Q: How does a small helical protein grip a surface where charges of both signs lie among greasy side chains and glycine-containing loops? That is the problem at this site on a phosphotyrosine protein phosphatase I domain-containing protein from Bacillota.

The target sequence is MRVEKVLLVCSGNTCRSPMAAALLRALWRRADPGWDLQVDSAGIGAFPGLPAAPNAVAAMKARGIDLSGHRSQAVTDLEGYDLVLGMTRAHRDALRTRFPALAGRIFTLAEYAGVGGDLSDPFGGPLQAYEETAKALEEQLQAVVERILREGSAAQ

The 73-residue starting minibinder is QERLRALREFYERNLRRIYRKGGPGGEAARRELAEMRRNPPRSRDEVAIALFRAWIELSRADQARFVREYLAQ

Predicted structure:
Amino acid sequence: MRVEKVLLVCSGNTCRSPMAAALLRALWRRADPGWDLQVDSAGIGAFPGLPAAPNAVAAMKARGIDLSGHRSQAVTDLEGYDLVLGMTRAHRDALRTRFPALAGRIFTLAEYAGVGGDLSDPFGGPLQAYEETAKALEEQLQAVVERILREGSAAQ
Amino acid sequence: QERLRALREFYERNLRRIYRKGGPGGEAARRELAEMRRNPPRSRDEVAIALFRAWIELSRADQARFVREYLAQ
């Protein structure tokens, strides 16, 4: 089945998942594969309406990406998403418990990218922690793009 | 460290709000609050997931109302 709508999930939707969503959008545009990918992000315990953390904005600006328009949102419903990527196994497991019929669409970013582990939370850290997180996200999300394309081509 | 403590207090406050509503969500919030006292969370992720576990025990109508109240703040 071709992936057309993706949700990236962390806890607060101000650090990891806004950067992940922005990077995935940029990587998808660069690949230019002939269909649109709709990318959203949310937080499992998010305060609604907050901007991305200043260091997340700075890390993305260094990559030519304007994250200043981001506003946080809470996870409410996963219907309509073809793929849901949590930043950690705990996020994945909590989402699968709440949305068991959708469990086959819910993974960690790392496992979907073909690696292991959890993506650590840079919250409260210096810009360098956000830059390291952004680099890890970019590497894993490149693998995500490649997987989506591979699987979408085979299904057609 | 001070930002983590402030964030924990916010999430605990929301768990207490759910607890006061009663029902399955209130019981789940009670369990999560008790677990946090026994095994204090060491990360924002652990606190956020505890809140989520309690939230999912609310009826669909209460879940929608809770989200609206968050958005109104």
């Amino acid at each position: 089945m071709r992936v057309e709508k993706v949700l990236l999930v962390c806890s607060g939707n101000t650090c990891r998942s806004p950067m992940a969503a922005a990077l995935l959008r940029a990587l998808w545009r660069r690949a230019d594969p002939g269909w649109d990918l709709q990318v959203d992000s949310a937080g499992i315990g998010a305060f609604p309406g907050l901007p991305a953390a200043p260091n997340a904005v700075a890390a993305m600006k260094a990559r030519g990406i304007d994250l200043s328009g981001h506003r946080s949102q809470a996870v409410t419903d996963l219907e309509g998403y073809d793929l849901v990527l949590g930043m950690t196994r705990a996020h994945r497991d909590a989402l699968r418990t709440r949305f068991p019929a959708l469990a086959g669409r819910i993974f960690t970013l790392a496992e979907y990218a073909g690696v292991g582990g959890d993506l650590s939370d840079p919250f409260g850290g210096p810009l360098q922690a956000y830059e390291e997180t952004a680099k890890a996200l970019e590497e894993q999300l490149q693998a995500v793009v490649e997987r989506i394309l591979r699987e979408g081509s085979a299904a057609q | 460290q001070e930002r983590l403590r402030a964030l924990r207090e916010f999430y605990e406050r929301n768990l207490r709000r759910i607890y006061r509503k009663g029902g399955p969500g209130g019981e789940a919030a009670r369990r999560e609050l008790a677990e946090m006292r026994r095994n204090p969370p060491r990360s924002r992720d652990e606190v956020a997931i505890a809140l989520f576990r309690a939230w999912i025990e609310l009826s669909r109508a209460d879940q929608a109302r809770f989200v609206r109240e968050y958005l109104a703040q």

A: It has to cover the greasy parts while giving buried polar groups partners. All structures and outcomes here are computed predictions, not measurements. Each step makes swaps in the binder and is judged against the baseline, the best design so far.

Q: Binder R44, in helix 3, forms a salt bridge with target D121, rests against F123 and sits near the like-charged R16. What does R44H do to affinity?

A: Predicted affinity decreases. H44 touches target S11 instead. In this setting, escaping R16 apparently does not repay losing the salt bridge and the F123 contact.

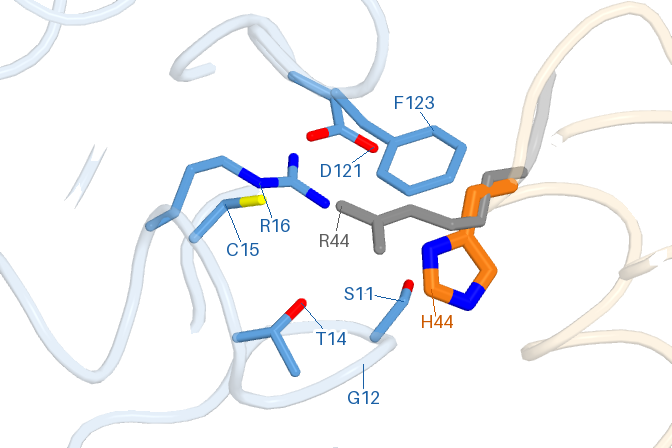
R44H near target R16, D121 and F123, with the old side chain gray, the new one orange and target residues blue. Only one of the repeated predictions is pictured each time, with dashes for its possible hydrogen bonds; the description keeps to bonds found in a majority of the models.

Q: Binder F52, also in helix 3, nestles among target I44, A94, L95 and R98. Is F52Y a downgrade?

A: Yes, a predicted downgrade. Y52 keeps I44 and R98 but loses A94 and L95. The added hydroxyl probably fits poorly in this largely nonpolar pocket.

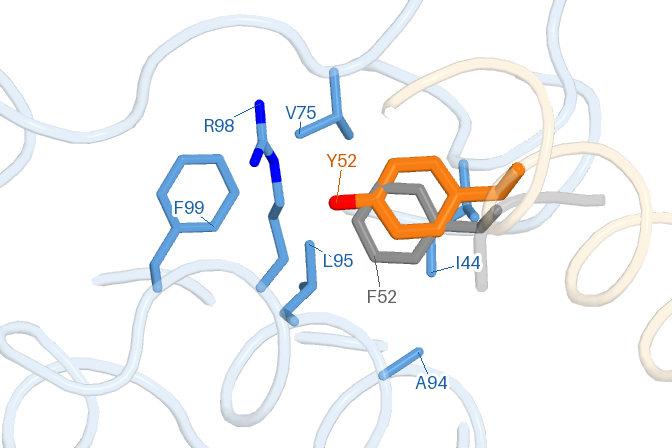
F52Y with target I44, A94, L95 and R98.

Q: Binder A48 in helix 3 lies against target S11. Is binding preserved, improved or reduced by A48V?

A: Reduced, in the prediction. V48 still meets S11, but binder Y11 no longer rests on target G45. The branched side chain may crowd this loop region.

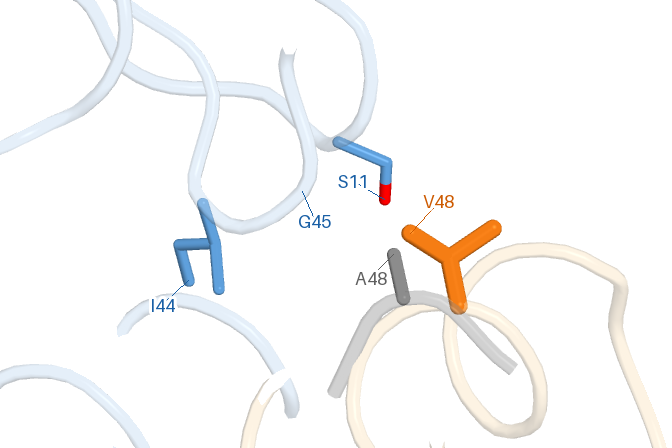
A48V with target S11, I44 and G45.

Q: F52M+L71F changes the ring in the target's I44 pocket and a helix 4 leucine touching target P48. Does it damage binding?

A: It does; predicted binding suffers badly. The model cannot place the binder reliably, so there are no new contacts to read. Losing the pocket ring is a plausible cause, but the swaps cannot be separated.

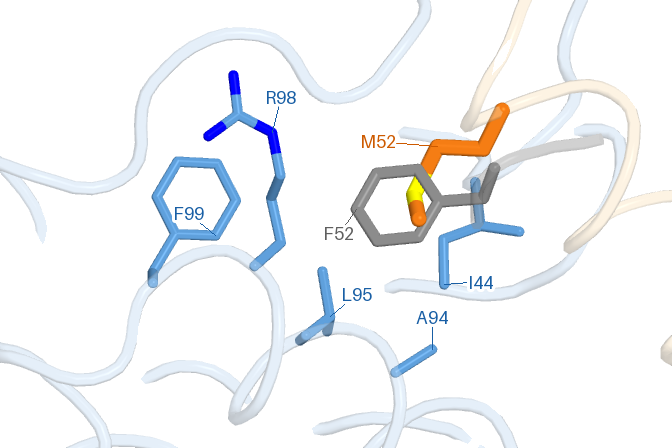
F52M with target I44, A94, L95 and R98.

Q: Binder F10 in helix 1 leans on target F47. If we make F10V, do we lose affinity?

A: No, we are predicted to gain it, and F10V enters the baseline. V10 still touches F47, while binder A48 leaves target S11. A compact side chain may sit more easily beside F47, though the contacts show no clear cause.

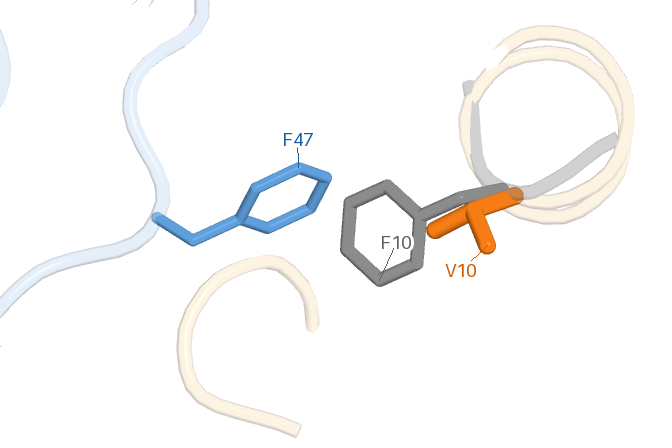
F10V with target F47.

Q: Binder V67 in helix 4 now just grazes target P48 and A74. What is the effect of V67L?

A: None discernible on predicted affinity, so V67 stays. L67 brushes target A74 and T76, seemingly trading one marginal fit for another.

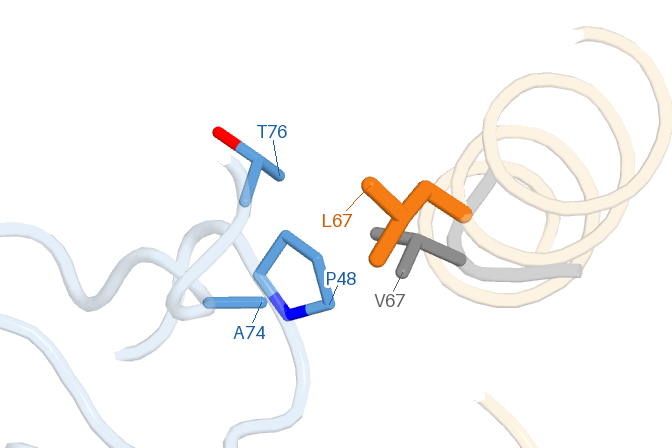
V67L with target P48, A74 and T76.

Q: In this baseline, binder F52 touches target I44, A94 and R98. Is F52Y a downgrade here?

A: Yes, a large predicted one. Y52 retains only I44. Binder R60 also leaves the like-charged target R98, but any relief is insufficient. The pocket again seems to accommodate the hydroxyl poorly.

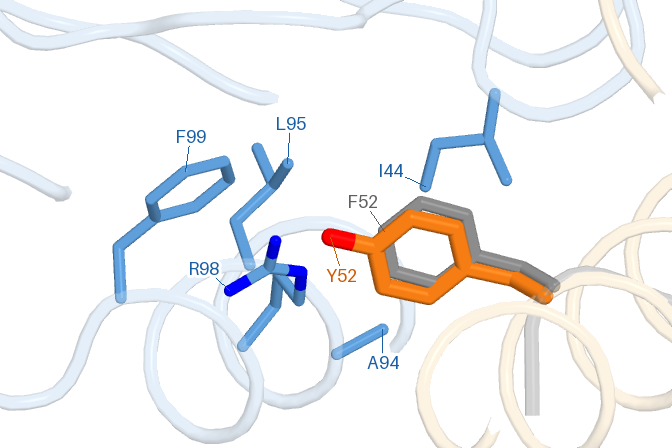
F52Y with target I44, A94 and R98.

Q: Binder R44 still bridges to target D121, beside R16 and F123, and binder L71 touches target F47 and P48. How does binding fare with R44H+L71R?

A: It improves in the prediction, and both swaps join the baseline. H44 meets target S11, and R71 only skims F47. Binder A48 regains S11, and binder W55 reaches target T76. Since R44H alone hurt earlier, its effect may depend on L71R or F10V; neither new swap can take sole credit.

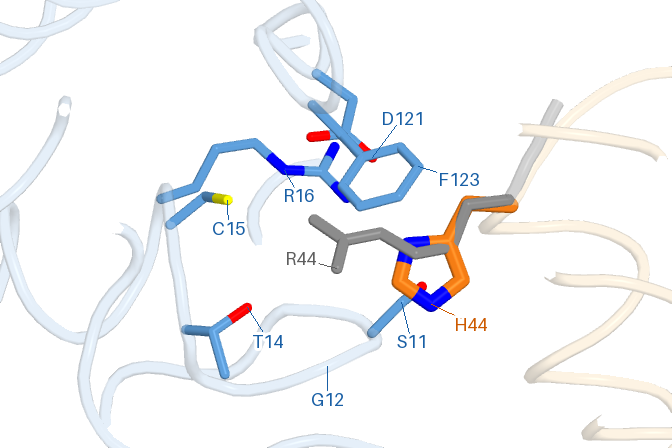
R44H with target S11, R16, D121 and F123.

Q: Binder Y11 in helix 1 touches target G45 and F47 and hydrogen-bonds to the G45 backbone. Binder I56 in helix 3 lies along target R98. Does Y11H+I56V damage binding?

A: It does; modelled binding suffers. H11 and V56 keep those neighbors, but the hydrogen bond disappears. Histidine probably falls short of where the tyrosine hydroxyl reached, though the smaller valine may also contribute.

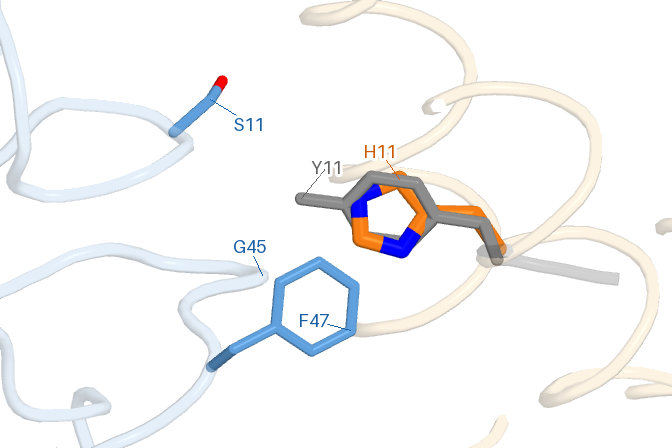
Y11H with target S11, G45 and F47.

Q: Binder A48 is back against target S11. Do we lose affinity with A48H?

A: Yes, predicted affinity falls sharply. H48 touches S11 and G45 and hydrogen-bonds to the G45 backbone, while binder H44 exchanges S11 for target D121 and F123. But binder Y11 no longer rests on G45, and binder L7 loses F123. As with valine, extra bulk seems to displace the neighbors, and new hydrogen bonds do not compensate.

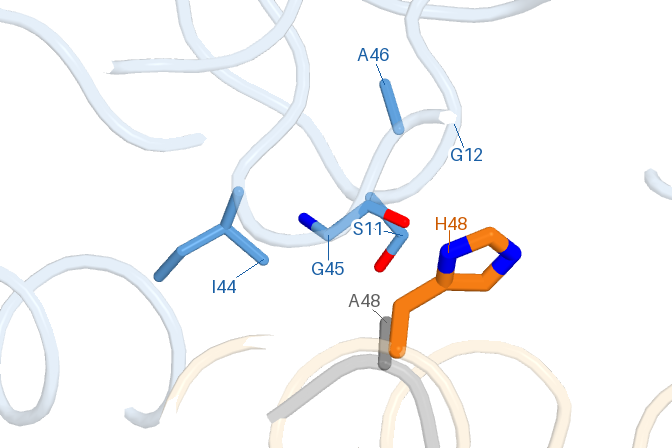
A48H with target S11, I44 and G45.

Q: Binder L51 in helix 3 has no lasting contact with the target. What does L51F do?

A: Predicted affinity increases, so F51 is carried forward. It lies against target G45, where the absence of a side chain probably lets a flat ring approach closely. Binder F52 gains target V75, and binder W55 shifts from T76 to A74 and hydrogen-bonds to the V75 backbone. Binder R60 also leaves target R98.

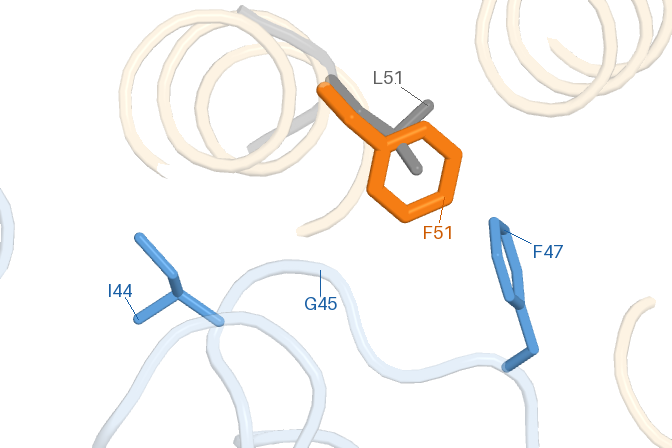
L51F with target I44, G45 and F47.

Q: Binder D45 in helix 3 hydrogen-bonds to target S11 and forms a salt bridge with R16, near the like-charged D121. Binder R71 grazes target P48 and G49. Is D45R+R71N a downgrade?

A: Yes, a severe one by prediction, with no trustworthy bound arrangement. Putting a positive charge opposite R16 is the likelier cause, although R71N is not tested separately.

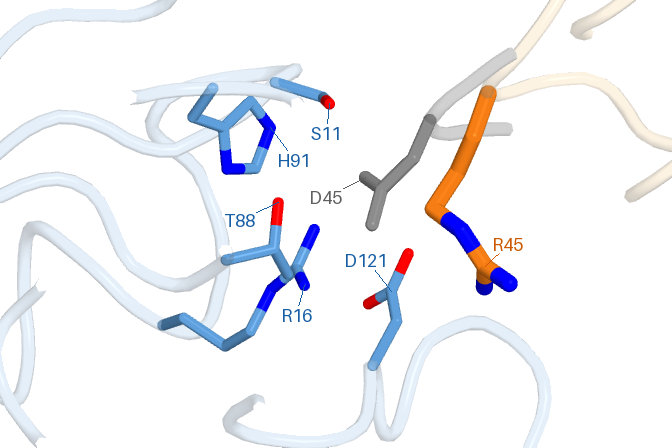
D45R laid onto the earlier design's pose, with target S11, R16 and D121.

Q: Binder Y19 in helix 1 makes no consistent target contact. Is binding preserved, improved or reduced by Y19A?

A: Preserved, as modelled, and the baseline keeps Y19. A19 also stays clear of the target, so the ring appears to add little to the interface.

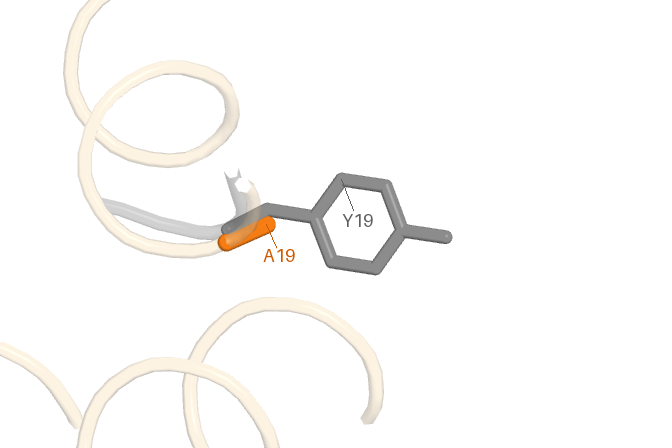
Y19A, with no target residue close enough to draw.

Q: Binder Y11 touches target F47 and G45, with its bond to the G45 backbone, and binder R71 skims target P48 and G49. Does Y11M+R71W damage binding?

A: It does; expected binding suffers. M11 keeps both neighbors without the hydrogen bond. W71 covers F47 and P48, but binder Y70 loses them, and binder H44 gains target F123. Either the missing bond or competition between the rings could be responsible.

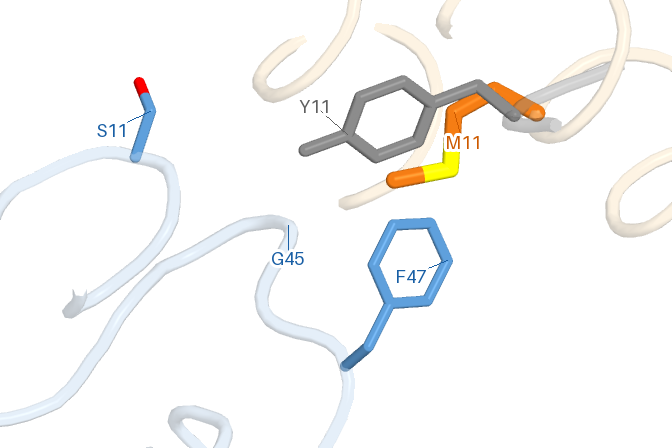
Y11M with target S11, G45 and F47.

Q: Binder V47 in helix 3 has no regular partner on the target. Do we lose affinity with V47A?

A: No, predicted affinity is kept, and V47 remains. A47 finds no partner either, which probably explains the indifference.

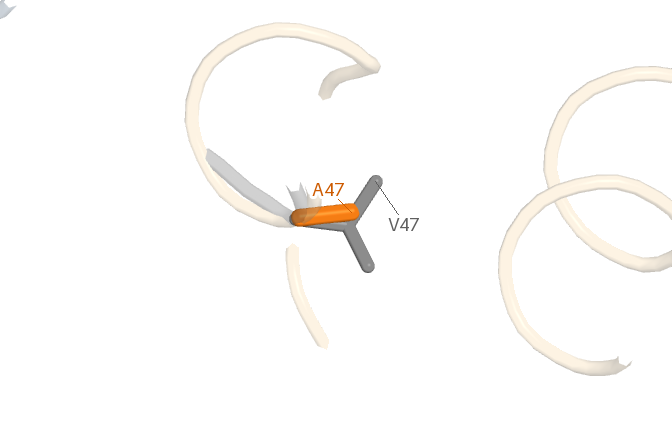
V47A, with no target residue close enough to draw.

Q: Binder Y70 in helix 4 rests against target F47 and P48. What is the effect of Y70W?

A: Nothing discernible in predicted affinity, so Y70 stays. W70 keeps F47 but gives up P48, and binder L7 loses F47. The broader ring may offset those losses.

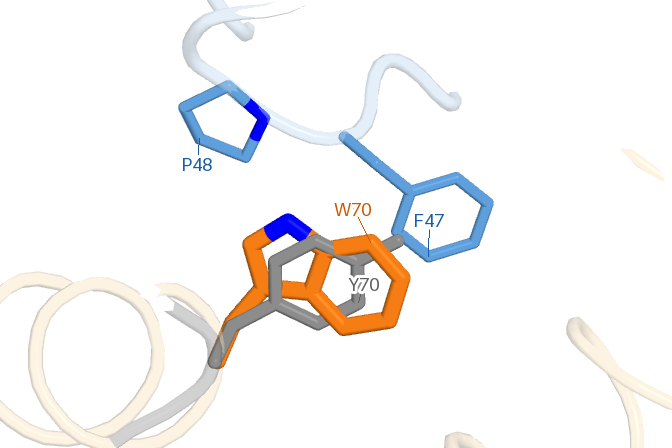
Y70W with target F47 and P48.

Q: Binder F52 now touches target I44, V75, A94, L95 and R98. Binder W55, in the same helix, touches target A74 and hydrogen-bonds to the V75 backbone. Is F52Y+W55L a downgrade?

A: Yes, a large computed downgrade. Y52 hydrogen-bonds to R98 but loses V75 and L95, and L55 holds nothing steadily. Binder I56 loses target T76 and F99, and binder E57 loses its salt bridge to R98. Gains by binder H44, I49 and Q63 do not make up for this. Tyrosine's poor fit is a likely cause again, perhaps compounded by losing the indole's hydrogen bond.

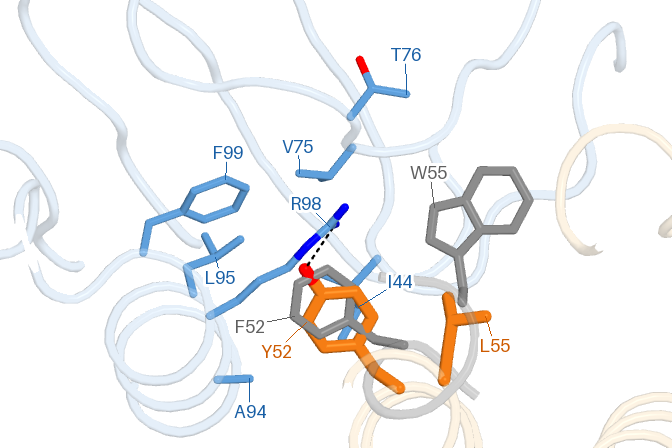
F52Y+W55L with target I44, V75, A94, L95 and R98.

Q: Binder K21 in helix 1 has no persistent target contact. How does binding fare with K21L?

A: It is predicted to improve, and L21 joins the baseline. L21 does not engage the target either, yet binder N14 and F51 gain target F47 as binder L7 loses it. Helix 1 may settle differently, but the contacts do not establish why.

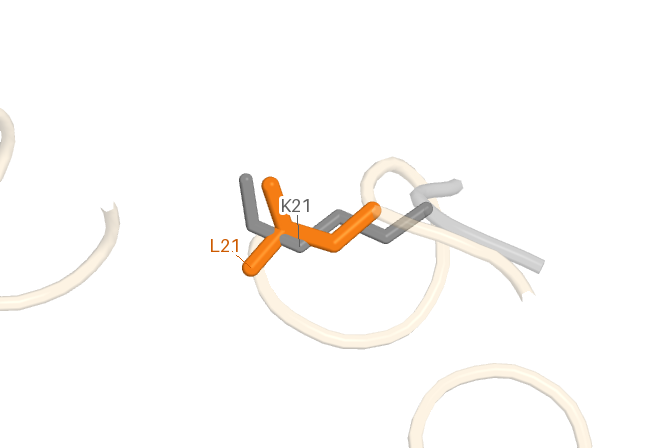
K21L, with no target residue close enough to draw.

Q: Binder D45 still bonds to target S11 and R16, near D121, and binder R60 in helix 4 forms a salt bridge with target D77. Does D45P+R60M damage binding?

A: It does; predicted binding suffers. P45 only brushes target S11 and H91, and M60 has no steady partner. Binder F52 loses target A94, and the binder I56 backbone loses a hydrogen bond to target R98. The missing salt bridges probably matter, though their shares are unknown.

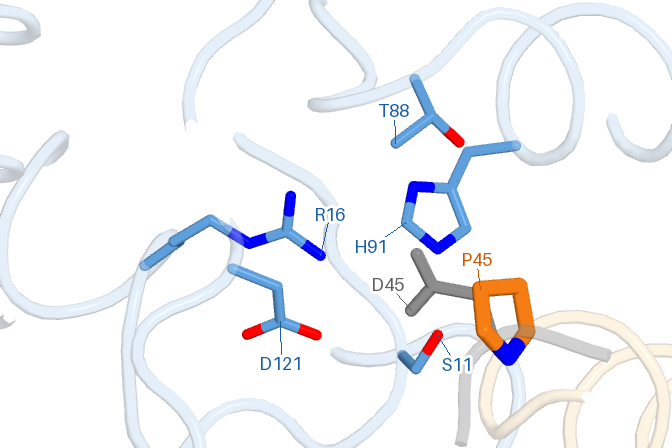
D45P with target S11, R16, H91 and D121.

Q: Which design comes out best?

A: The one carrying F10V+K21L+R44H+L51F+L71R. It is predicted to bind far better than the start, with a confidently modelled interface.

Its sequence is QERLRALREVYERNLRRIYRLGGPGGEAARRELAEMRRNPPRSHDEVAIAFFRAWIELSRADQARFVREYRAQ

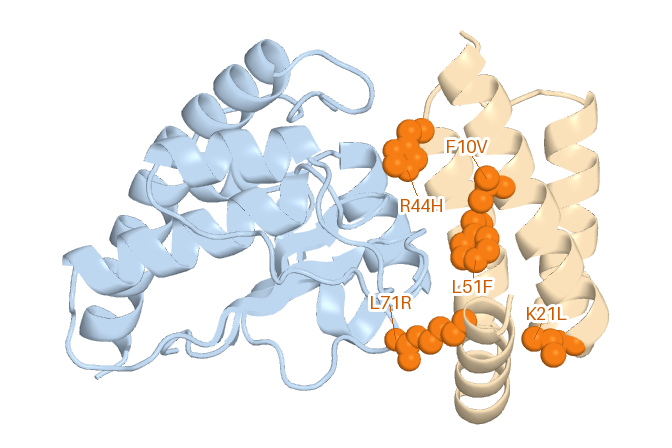
The final complex, with the target pale blue, the binder pale orange and side chains that differ from the start as orange spheres.

Q: What does this target want from a binder?

A: The predictions favor an interface centered on binder helix 3. It places F52 in the pocket of target I44, V75, A94, L95 and R98, with binder I49 and I56 adding nonpolar cover. They favor a small residue at binder position 48 against target S11, and a flat ring at 51 over target G45 and F47. Binder V10, Y11 and Y70 also surround F47, with the compact valine preferred to phenylalanine at 10.

The favored design keeps polar partners matched: binder D45 with target S11 and R16, Y11 with the G45 backbone, W55 with the V75 backbone, H44 with D121, E57 with R98, and R60 with D77. Their individual value is less certain, since they were changed only in pairs or not at all, apart from H44, which helped or at least was tolerated only in combination. Binder positions 19, 47, 67 and 70 tolerate the swaps tried, while leucine at 21 seems to help indirectly.

The predictions argue most clearly against tyrosine at binder position 52 and added bulk at 48. More tentatively, they disfavor a positive charge facing target R16 and removing the side chains that hydrogen-bond to the target's loop backbone.